The binder covers a surface made of helices, loops and a little strand on the RNA polymerase subunit H/Rpb5 C-terminal domain-containing protein from Mesangiospermae. Leucine, valine and methionine side chains lie there among polar and charged ones. The binder is a minibinder of 77 residues. Every structure and binding effect described here comes from computer modelling, and none is measured.

Target sequence: MEMEMEIERVMENVPSCLSSFIDTGSQESHRYYLARRTTLEMLRDRGYDVSASVNEIGLSLQGFRSVFGQQPNLEQLRITVPLLSDPTKKIMVYFCGNGKVNKPAVTRILQQITNSADLHRLILIVENQITHVAKQHLKLCRVKVEDFQITDLLVNMTKHVLMPKHEILSSVEKDKLLKKYSVTENQIPRMLETDAIARYYGLEKGQVVKVTTDSDVTGLLVTYRCVM

Starting binder sequence: MSIEERIKKVKTFEELEELEKELKKKFDKAEIEQPGDHSIAIKVEKDGISNYIFYVYFEGKVKPLYVEPPVLEIIRQ

In silico complex, binder last:
Amino acid sequence: MEMEMEIERVMENVPSCLSSFIDTGSQESHRYYLARRTTLEMLRDRGYDVSASVNEIGLSLQGFRSVFGQQPNLEQLRITVPLLSDPTKKIMVYFCGNGKVNKPAVTRILQQITNSADLHRLILIVENQITHVAKQHLKLCRVKVEDFQITDLLVNMTKHVLMPKHEILSSVEKDKLLKKYSVTENQIPRMLETDAIARYYGLEKGQVVKVTTDSDVTGLLVTYRCVM
Amino acid sequence: MSIEERIKKVKTFEELEELEKELKKKFDKAEIEQPGDHSIAIKVEKDGISNYIFYVYFEGKVKPLYVEPPVLEIIRQ
């Protein structure tokens, strides 16, 4: 079922790309629609419980606009969901809007994240660059902070039929892999922490990704990448 | 072949480079970006507003994924 839904979603996106779609509504709401849909899919793929929002993933652009409007309220776009494997861990997605993301702005965002012991990650979706000072302030936060330009989320590249399947190895699976092939972490081909796939899954340095390719040229091929 | 048809039919990185040059004629800026091993984008800018064309890249093949509507609107002018 999940694989069938993924294939169907990819096929739908490909025709949209080739349809030369013309949108008469606001670009703001269109980008928020795409970015929020990609974000919900991303959170689901990371293992978060997005069941309350599953119908939203299937919304059309017009359906999204009927719920959120042509100029969506950023607070309504906010997402907070628990990890399925550990419901005591939650992630929040915060849409920053078109304002500057400087230290005062970040401080206000962090103040809104009350003393929630459950929050372990924060994703900031920005339309402007986060200033250097603001980034340094965010590094001091007990919550791991990720950031995405809204344009990073306009399309979910993992759903394209040509995209290899990516599976994140657990620590146990990684140890078994290293022992099986008698290699160290440094002997595994690298994936940059800034790679779109690494960012999609929120990967940290040292995590290993199993990449399965099924192409007409190579057939079924399994490779591994270690995040750096 | 029109620029719009080129966007839809690009199959190689060389064709992306040619497309980038043609887009520079219609936009103030155009730049190829590669945010990952299997993702390529062309970022175009007009009047301070950036828009994107997204591609999937695999084993030398390029396939279109998404074109933001303002790109097509500007090209058709």

At the start, the binder's third and fourth strands lie across the target loop running from L154 to P164. Other binder residues reach the target helix carrying Q27, H30, R31 and L34, and the regions around target D195 and S215. Each round makes substitutions in the working design, the best-ranked binder so far.

## Round 1: K8→L and S39→L

Binder K8, in the first helix, has no steady target partner, while S39, in the second strand, rests against target M157. Were the binder to take on leucine at both positions, the predicted result would be improved binding.

L8 only grazes target V10, L39 keeps the M157 contact, and binder F58 gains target L162. Leucine plausibly suits a methionine neighbour better than polar serine does, but neither substitution can be credited alone. Both are carried forward.

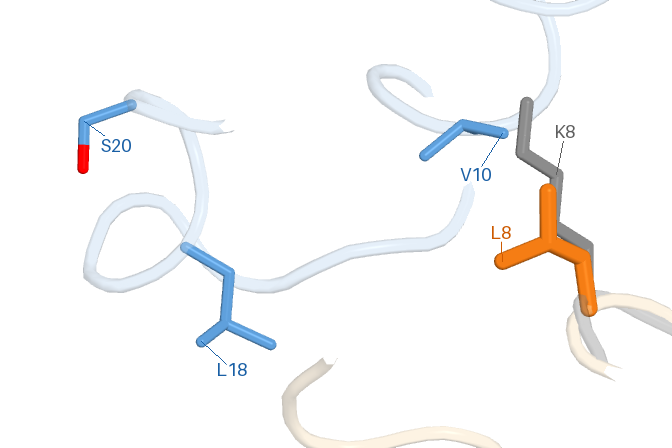
K8→L is shown with target V10, L18 and S20, with the old side chain in gray, the new one in orange and target residues in blue. Only one of the repeated predictions is pictured each time, with dashes for its possible hydrogen bonds; some don't hold up in repeat predictions, and the text doesn't count them.

## Round 2: I7→F

Binder I7, also in the first helix, makes no lasting contact with the target. Engineered into the working design, I7→F is predicted to loosen binding.

F7 reaches target L18, but binder F58 loses target L162. The bulkier ring may shift how the binder sits, so a new contact need not be a net gain. Isoleucine stays.

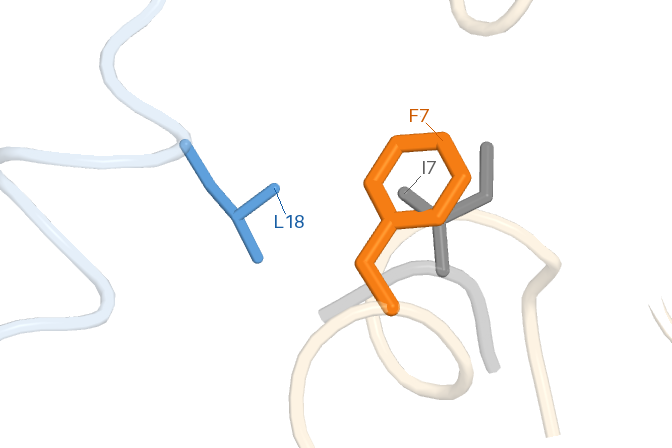
I7→F is shown beside target L18.

## Round 3: E68→D

Binder E68, in a loop, forms a salt bridge with target R31 and leans on target L154. Consider shortening it to aspartate: in the model, this hurts binding.

D68 keeps the salt bridge, and binder N51 gains a hydrogen bond to R31, but the L154 contact disappears. Glutamate's extra methylene probably supplies packing that charge alone cannot replace. E68 stays.

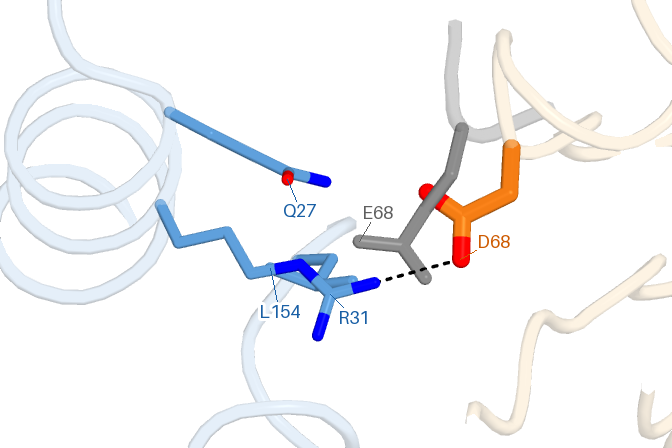
E68→D is shown with target Q27, R31 and L154.

## Round 4: S2→E and Y66→Q

Binder S2 sits in a loop with no steady target contact, whereas Y66, in the fourth strand, lies against target L18, L34, L154 and V155. Were the binder to take on both substitutions, the expected result would be weaker binding.

E2 finds no partner, and Q66 retains only V155. Removing an aromatic ring from a hydrophobic patch is the likelier cause, although the pair does not separate the effects. Neither is kept.

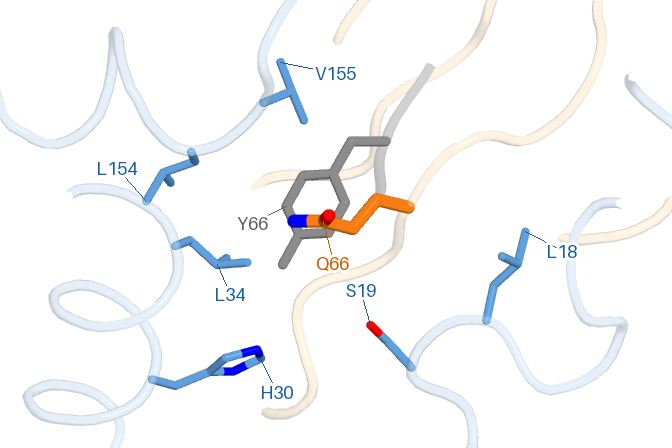
Y66→Q is shown with target L18, S19, H30, L34, L154 and V155.

## Round 5: D37→K

The backbone of binder loop residue D37 hydrogen-bonds to target D195, and their negative charges lie close together. Built into the working design, D37→K greatly loosens predicted binding.

The model no longer places the binder reliably, so there are no new contacts to explain the loss. Reversing the charge looks attractive on paper, but aspartate may be supporting the loop's shape. D37 remains.

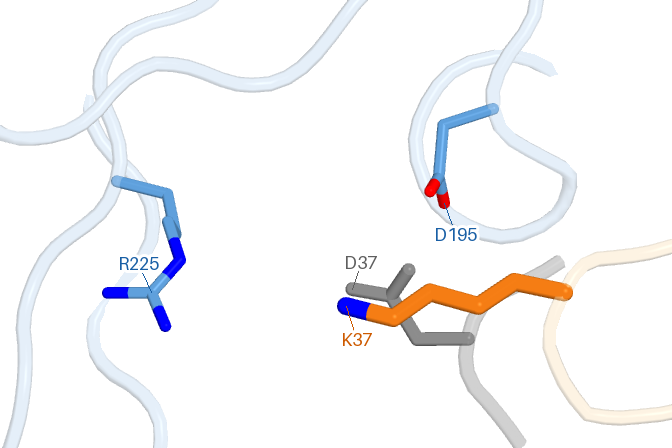
D37→K is shown with target D195 and R225.

## Round 6: V56→A and E59→N

Binder V56, in the third strand, touches target H160, L162 and M163, and loop residue E59 hydrogen-bonds to target S215. Take the two substitutions together: they are predicted to help binding.

A56 still meets H160 and L162, while N59 has no steady partner. Binder P69 gains target D23, binder F58 and K63 lose L162, and binder D37 loses its backbone bond to target D195. A smaller residue at 56 might let the binder settle differently, though this round alone cannot assign the credit. Both enter the working design.

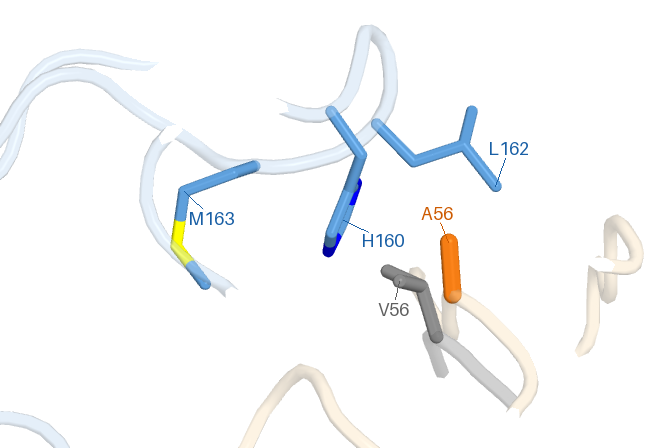
V56→A is shown with target H160, L162 and M163.

## Round 7: N59→E

Binder N59, which holds nothing on the target, now returns to glutamate. Were the binder to make this reversal, computed binding would improve.

E59 recovers the hydrogen bond to target S215, probably through its longer reach and charged acceptor group. It is kept. The working design now differs from that of round 1 only by V56→A, which isolates alanine as a favourable substitution.

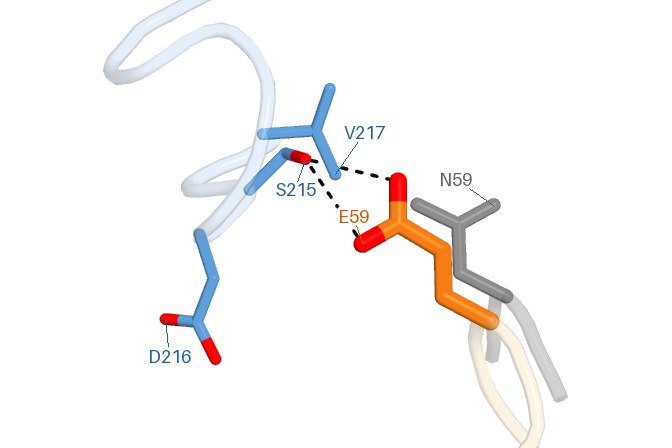
N59→E is shown with target S215, D216 and V217.

## Round 8: Y66→Q and P69→A

Binder Y66 now hydrogen-bonds to target H30 and contacts target L34 and V155. Binder P69, in the third helix, rests on target F21, D23 and H30. Introduced into the working design, the pair is predicted to weaken binding sharply.

No dependable arrangement of the complex emerges. Losing both rings may remove support on this side of the interface, but their shares are unknown. Both substitutions are dropped.

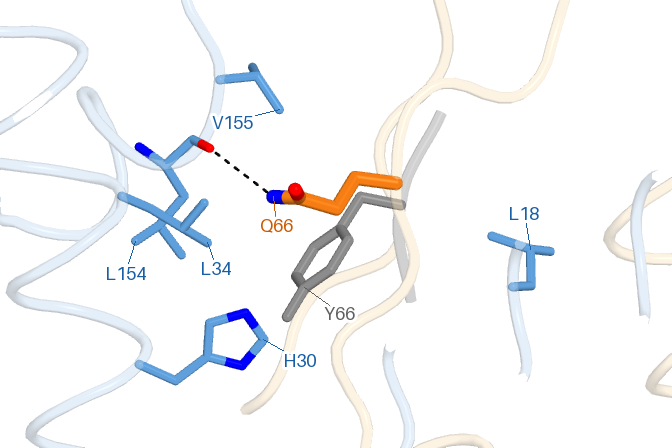
Y66→Q is shown with target L18, H30, L34, L154 and V155.

## Round 9: Y66→V

Binder Y66, with the same contacts to target H30, L34 and V155, is now changed alone. Look at valine here: it hurts modelled binding badly.

V66 touches only V155, which binder L65 now also meets. Valine is hydrophobic and suits a strand, yet it cannot span the patch or offer a hydroxyl to H30. Together with the glutamine variants, this suggests that the site favours tyrosine's large ring, which stays.

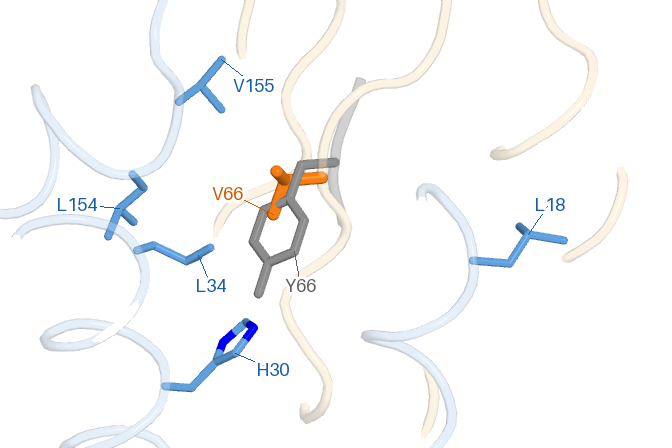
Y66→V is shown with target L18, H30, L34, L154 and V155.

## Round 10: E68→D

Aspartate is tried again, now with A56 in the binder, where E68 still engages target R31 and L154. Were the binder to adopt it, the predicted result would be a large loss of binding.

Again the salt bridge survives and the L154 contact goes. This time binder Y66 also loses its hydrogen bond to target H30, which may explain the heavier cost. Glutamate is retained.

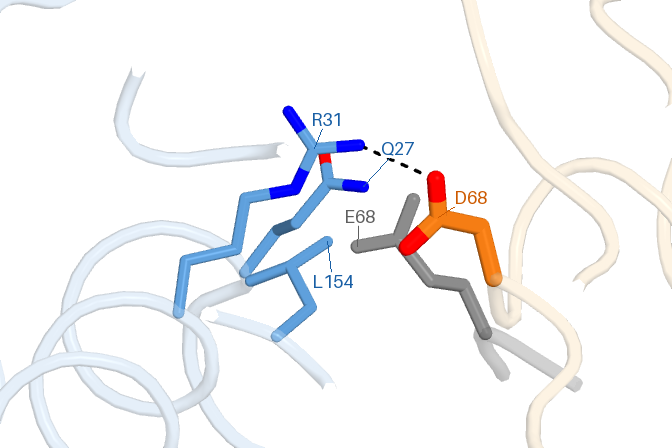
E68→D is shown beside target Q27, R31 and L154.

## Round 11: K63→R

Binder K63, in the fourth strand, lies against target L162 at this stage. Engineered into the working design, K63→R loosens computed binding by a wide margin.

R63 still touches L162, but binder H38 loses its backbone hydrogen bond to target H160. Binder L39 moves from target V155 to M157, and binder P35 gains a backbone bond with target A196. The broad guanidinium group may displace the binder despite conserving the charge. Lysine stays.

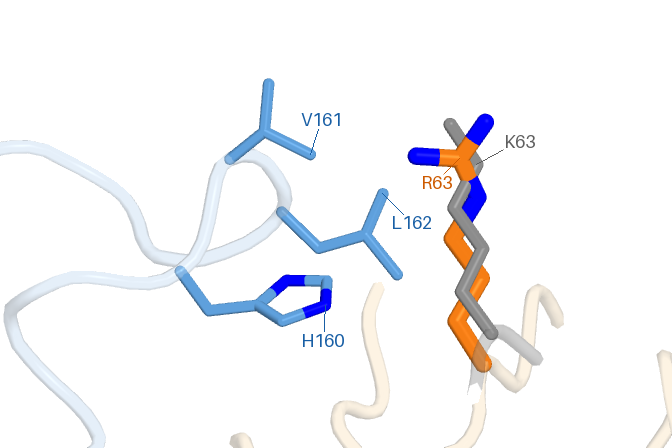
K63→R is shown with target H160, V161 and L162.

## Round 12: A56→N

Binder A56 nestles against target H160 and L162. Let's consider asparagine in its place: it is expected to hurt binding severely.

N56 touches L162 and hydrogen-bonds to its backbone, but leaves H160. Among other shifts, binder H38 and Y66 lose their hydrogen bonds to target H160 and H30, respectively. The larger polar side chain seems to disturb more than its new bond repays, and it is not kept.

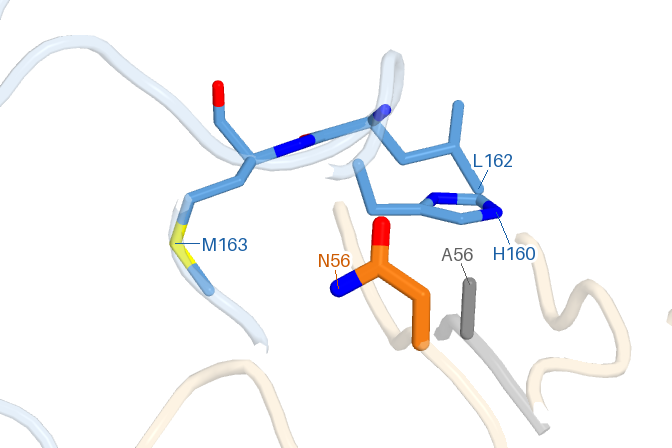
A56→N is shown with target H160, L162 and M163.

## Round 13: A56→T

The same binder alanine, beside target H160 and L162, now becomes threonine. Were the binder to take this on, predicted binding would fall steeply.

T56 keeps H160 but loses L162. As with asparagine, binder H38 loses its bond to H160, and binder L39 trades target V155 for M157. Valine, asparagine and threonine all rank below alanine, so limited room is a better explanation than polarity alone. A56 stays.

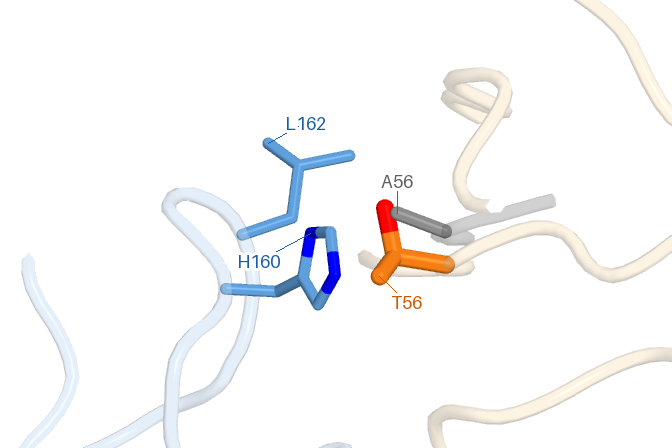
A56→T is shown with target H160 and L162.

## Round 14: L39→D

Binder L39 currently sits against target V155. Placed in the working design, L39→D is predicted to loosen binding greatly.

The model cannot settle on a placement for this variant. A likely reason is the cost of stripping water from a carboxylate next to hydrophobic side chains. Leucine is retained.

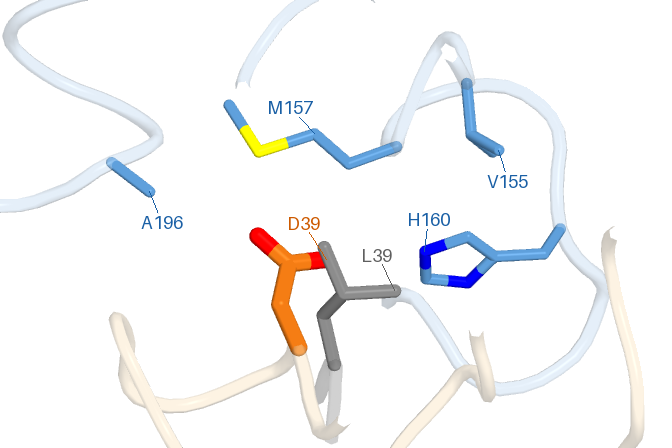
L39→D is shown with target V155, M157, H160 and A196.

## Round 15: P69→L

Binder P69 contacts target F21, D23 and H30. Take leucine at this position: it leaves modelled binding about the same.

L69 meets target M11 instead, while binder N51 loses its bond to target Q27 and binder E68 loses target L154. The new hydrophobic contact may offset those losses. With no clear gain, proline stays.

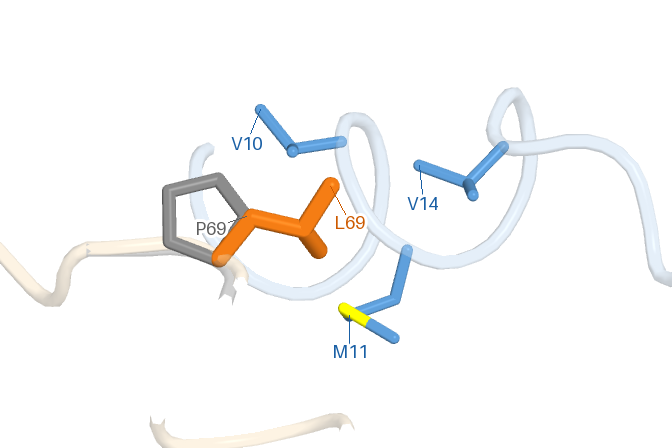
P69→L is shown with target V10, M11 and V14, with the old binder laid onto the new pose.

## Round 16: P64→L

Binder P64, in the fourth strand, touches target L18. Were the binder to carry leucine here, the predicted result would be stronger binding.

L64 lies against target F21, binder Y66 also gains F21, and binder L39 adds target M157. Leucine offers more hydrophobic surface and restores the backbone NH that proline lacks, and either could help the strand fit. L64 is carried forward.

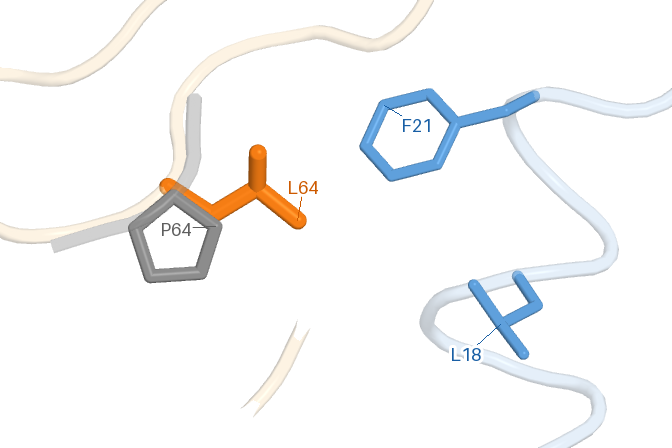
P64→L is shown with target L18 and F21.

## Round 17: L72→F and Q77→D

Binder L72, in the third helix, contacts target F21, and the terminal Q77 has no steady partner. Engineered into the working design, these substitutions weaken predicted binding.

F72 still meets F21 and D77 remains unengaged, but binder P70 loses target Q27. The larger ring may nudge the helix, although an effect of the added charge cannot be excluded. Neither is kept.

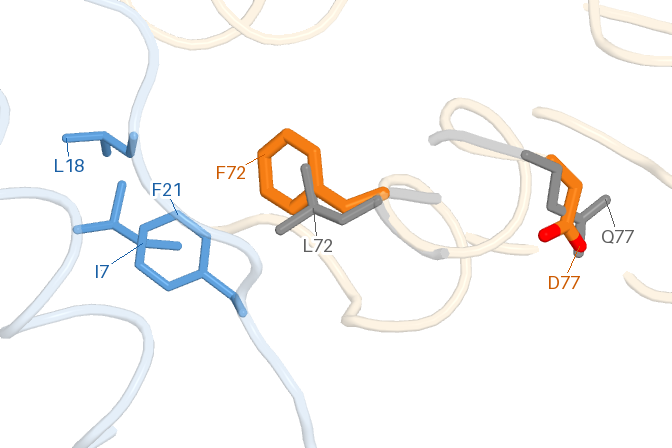
L72→F and Q77→D are shown with target I7, L18 and F21.

## Round 18: L72→V

Binder L72, still against target F21, is now changed alone. Let's turn to valine: it makes little difference to computed binding.

V72 contacts target L18 and I22 instead. Binder E4 gains a hydrogen bond to the backbone of target L18, and binder R76 gains one to target S19. These contacts apparently balance the loss of F21, and leucine stays.

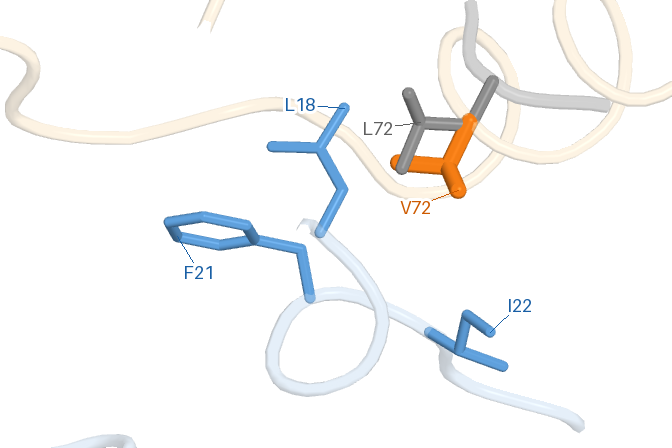
L72→V is shown with target L18, F21 and I22.

## The resulting design

The best design overall is that of round 16, whose predicted binding ranks far above the start. It carries K8→L, S39→L, V56→A and P64→L.

Final binder sequence: MSIEERILKVKTFEELEELEKELKKKFDKAEIEQPGDHLIAIKVEKDGISNYIFYAYFEGKVKLLYVEPPVLEIIRQ

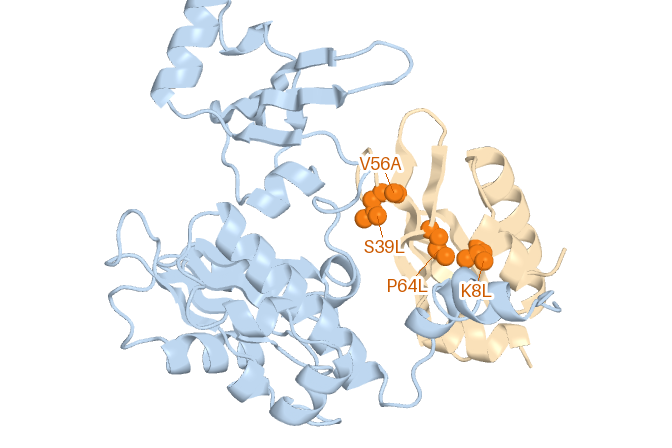
The whole final complex is shown with the target in pale blue, the binder in pale orange and side chains that differ from the start as orange spheres.

## What this target wants

The predictions favour a hydrophobic centre with carefully matched side-chain sizes. Binder L39, F54 and F58 cover the target loop from L154 to P164, and position 56 does best with a small alanine against target H160 and L162. Position 66 favours tyrosine, which spans target F21, L34 and V155 while bonding to H30. Leucine at 64 extends the coverage to target F21. Binder L8 ends up against target C17 and L18, though its own contribution is untested.

Around this centre, the predictions favour glutamate at binder 59 to reach target S215, and at 68 to engage both target R31 and L154. They also prefer lysine to arginine at 63, and aspartate to lysine at 37. Binder positions 69 and 72 allow some freedom, tolerating leucine and valine respectively.

The substitutions to avoid, according to the model, are those that enlarge position 56, remove the ring at 66, shorten either glutamate, put a negative charge at 39 or place phenylalanine at 7.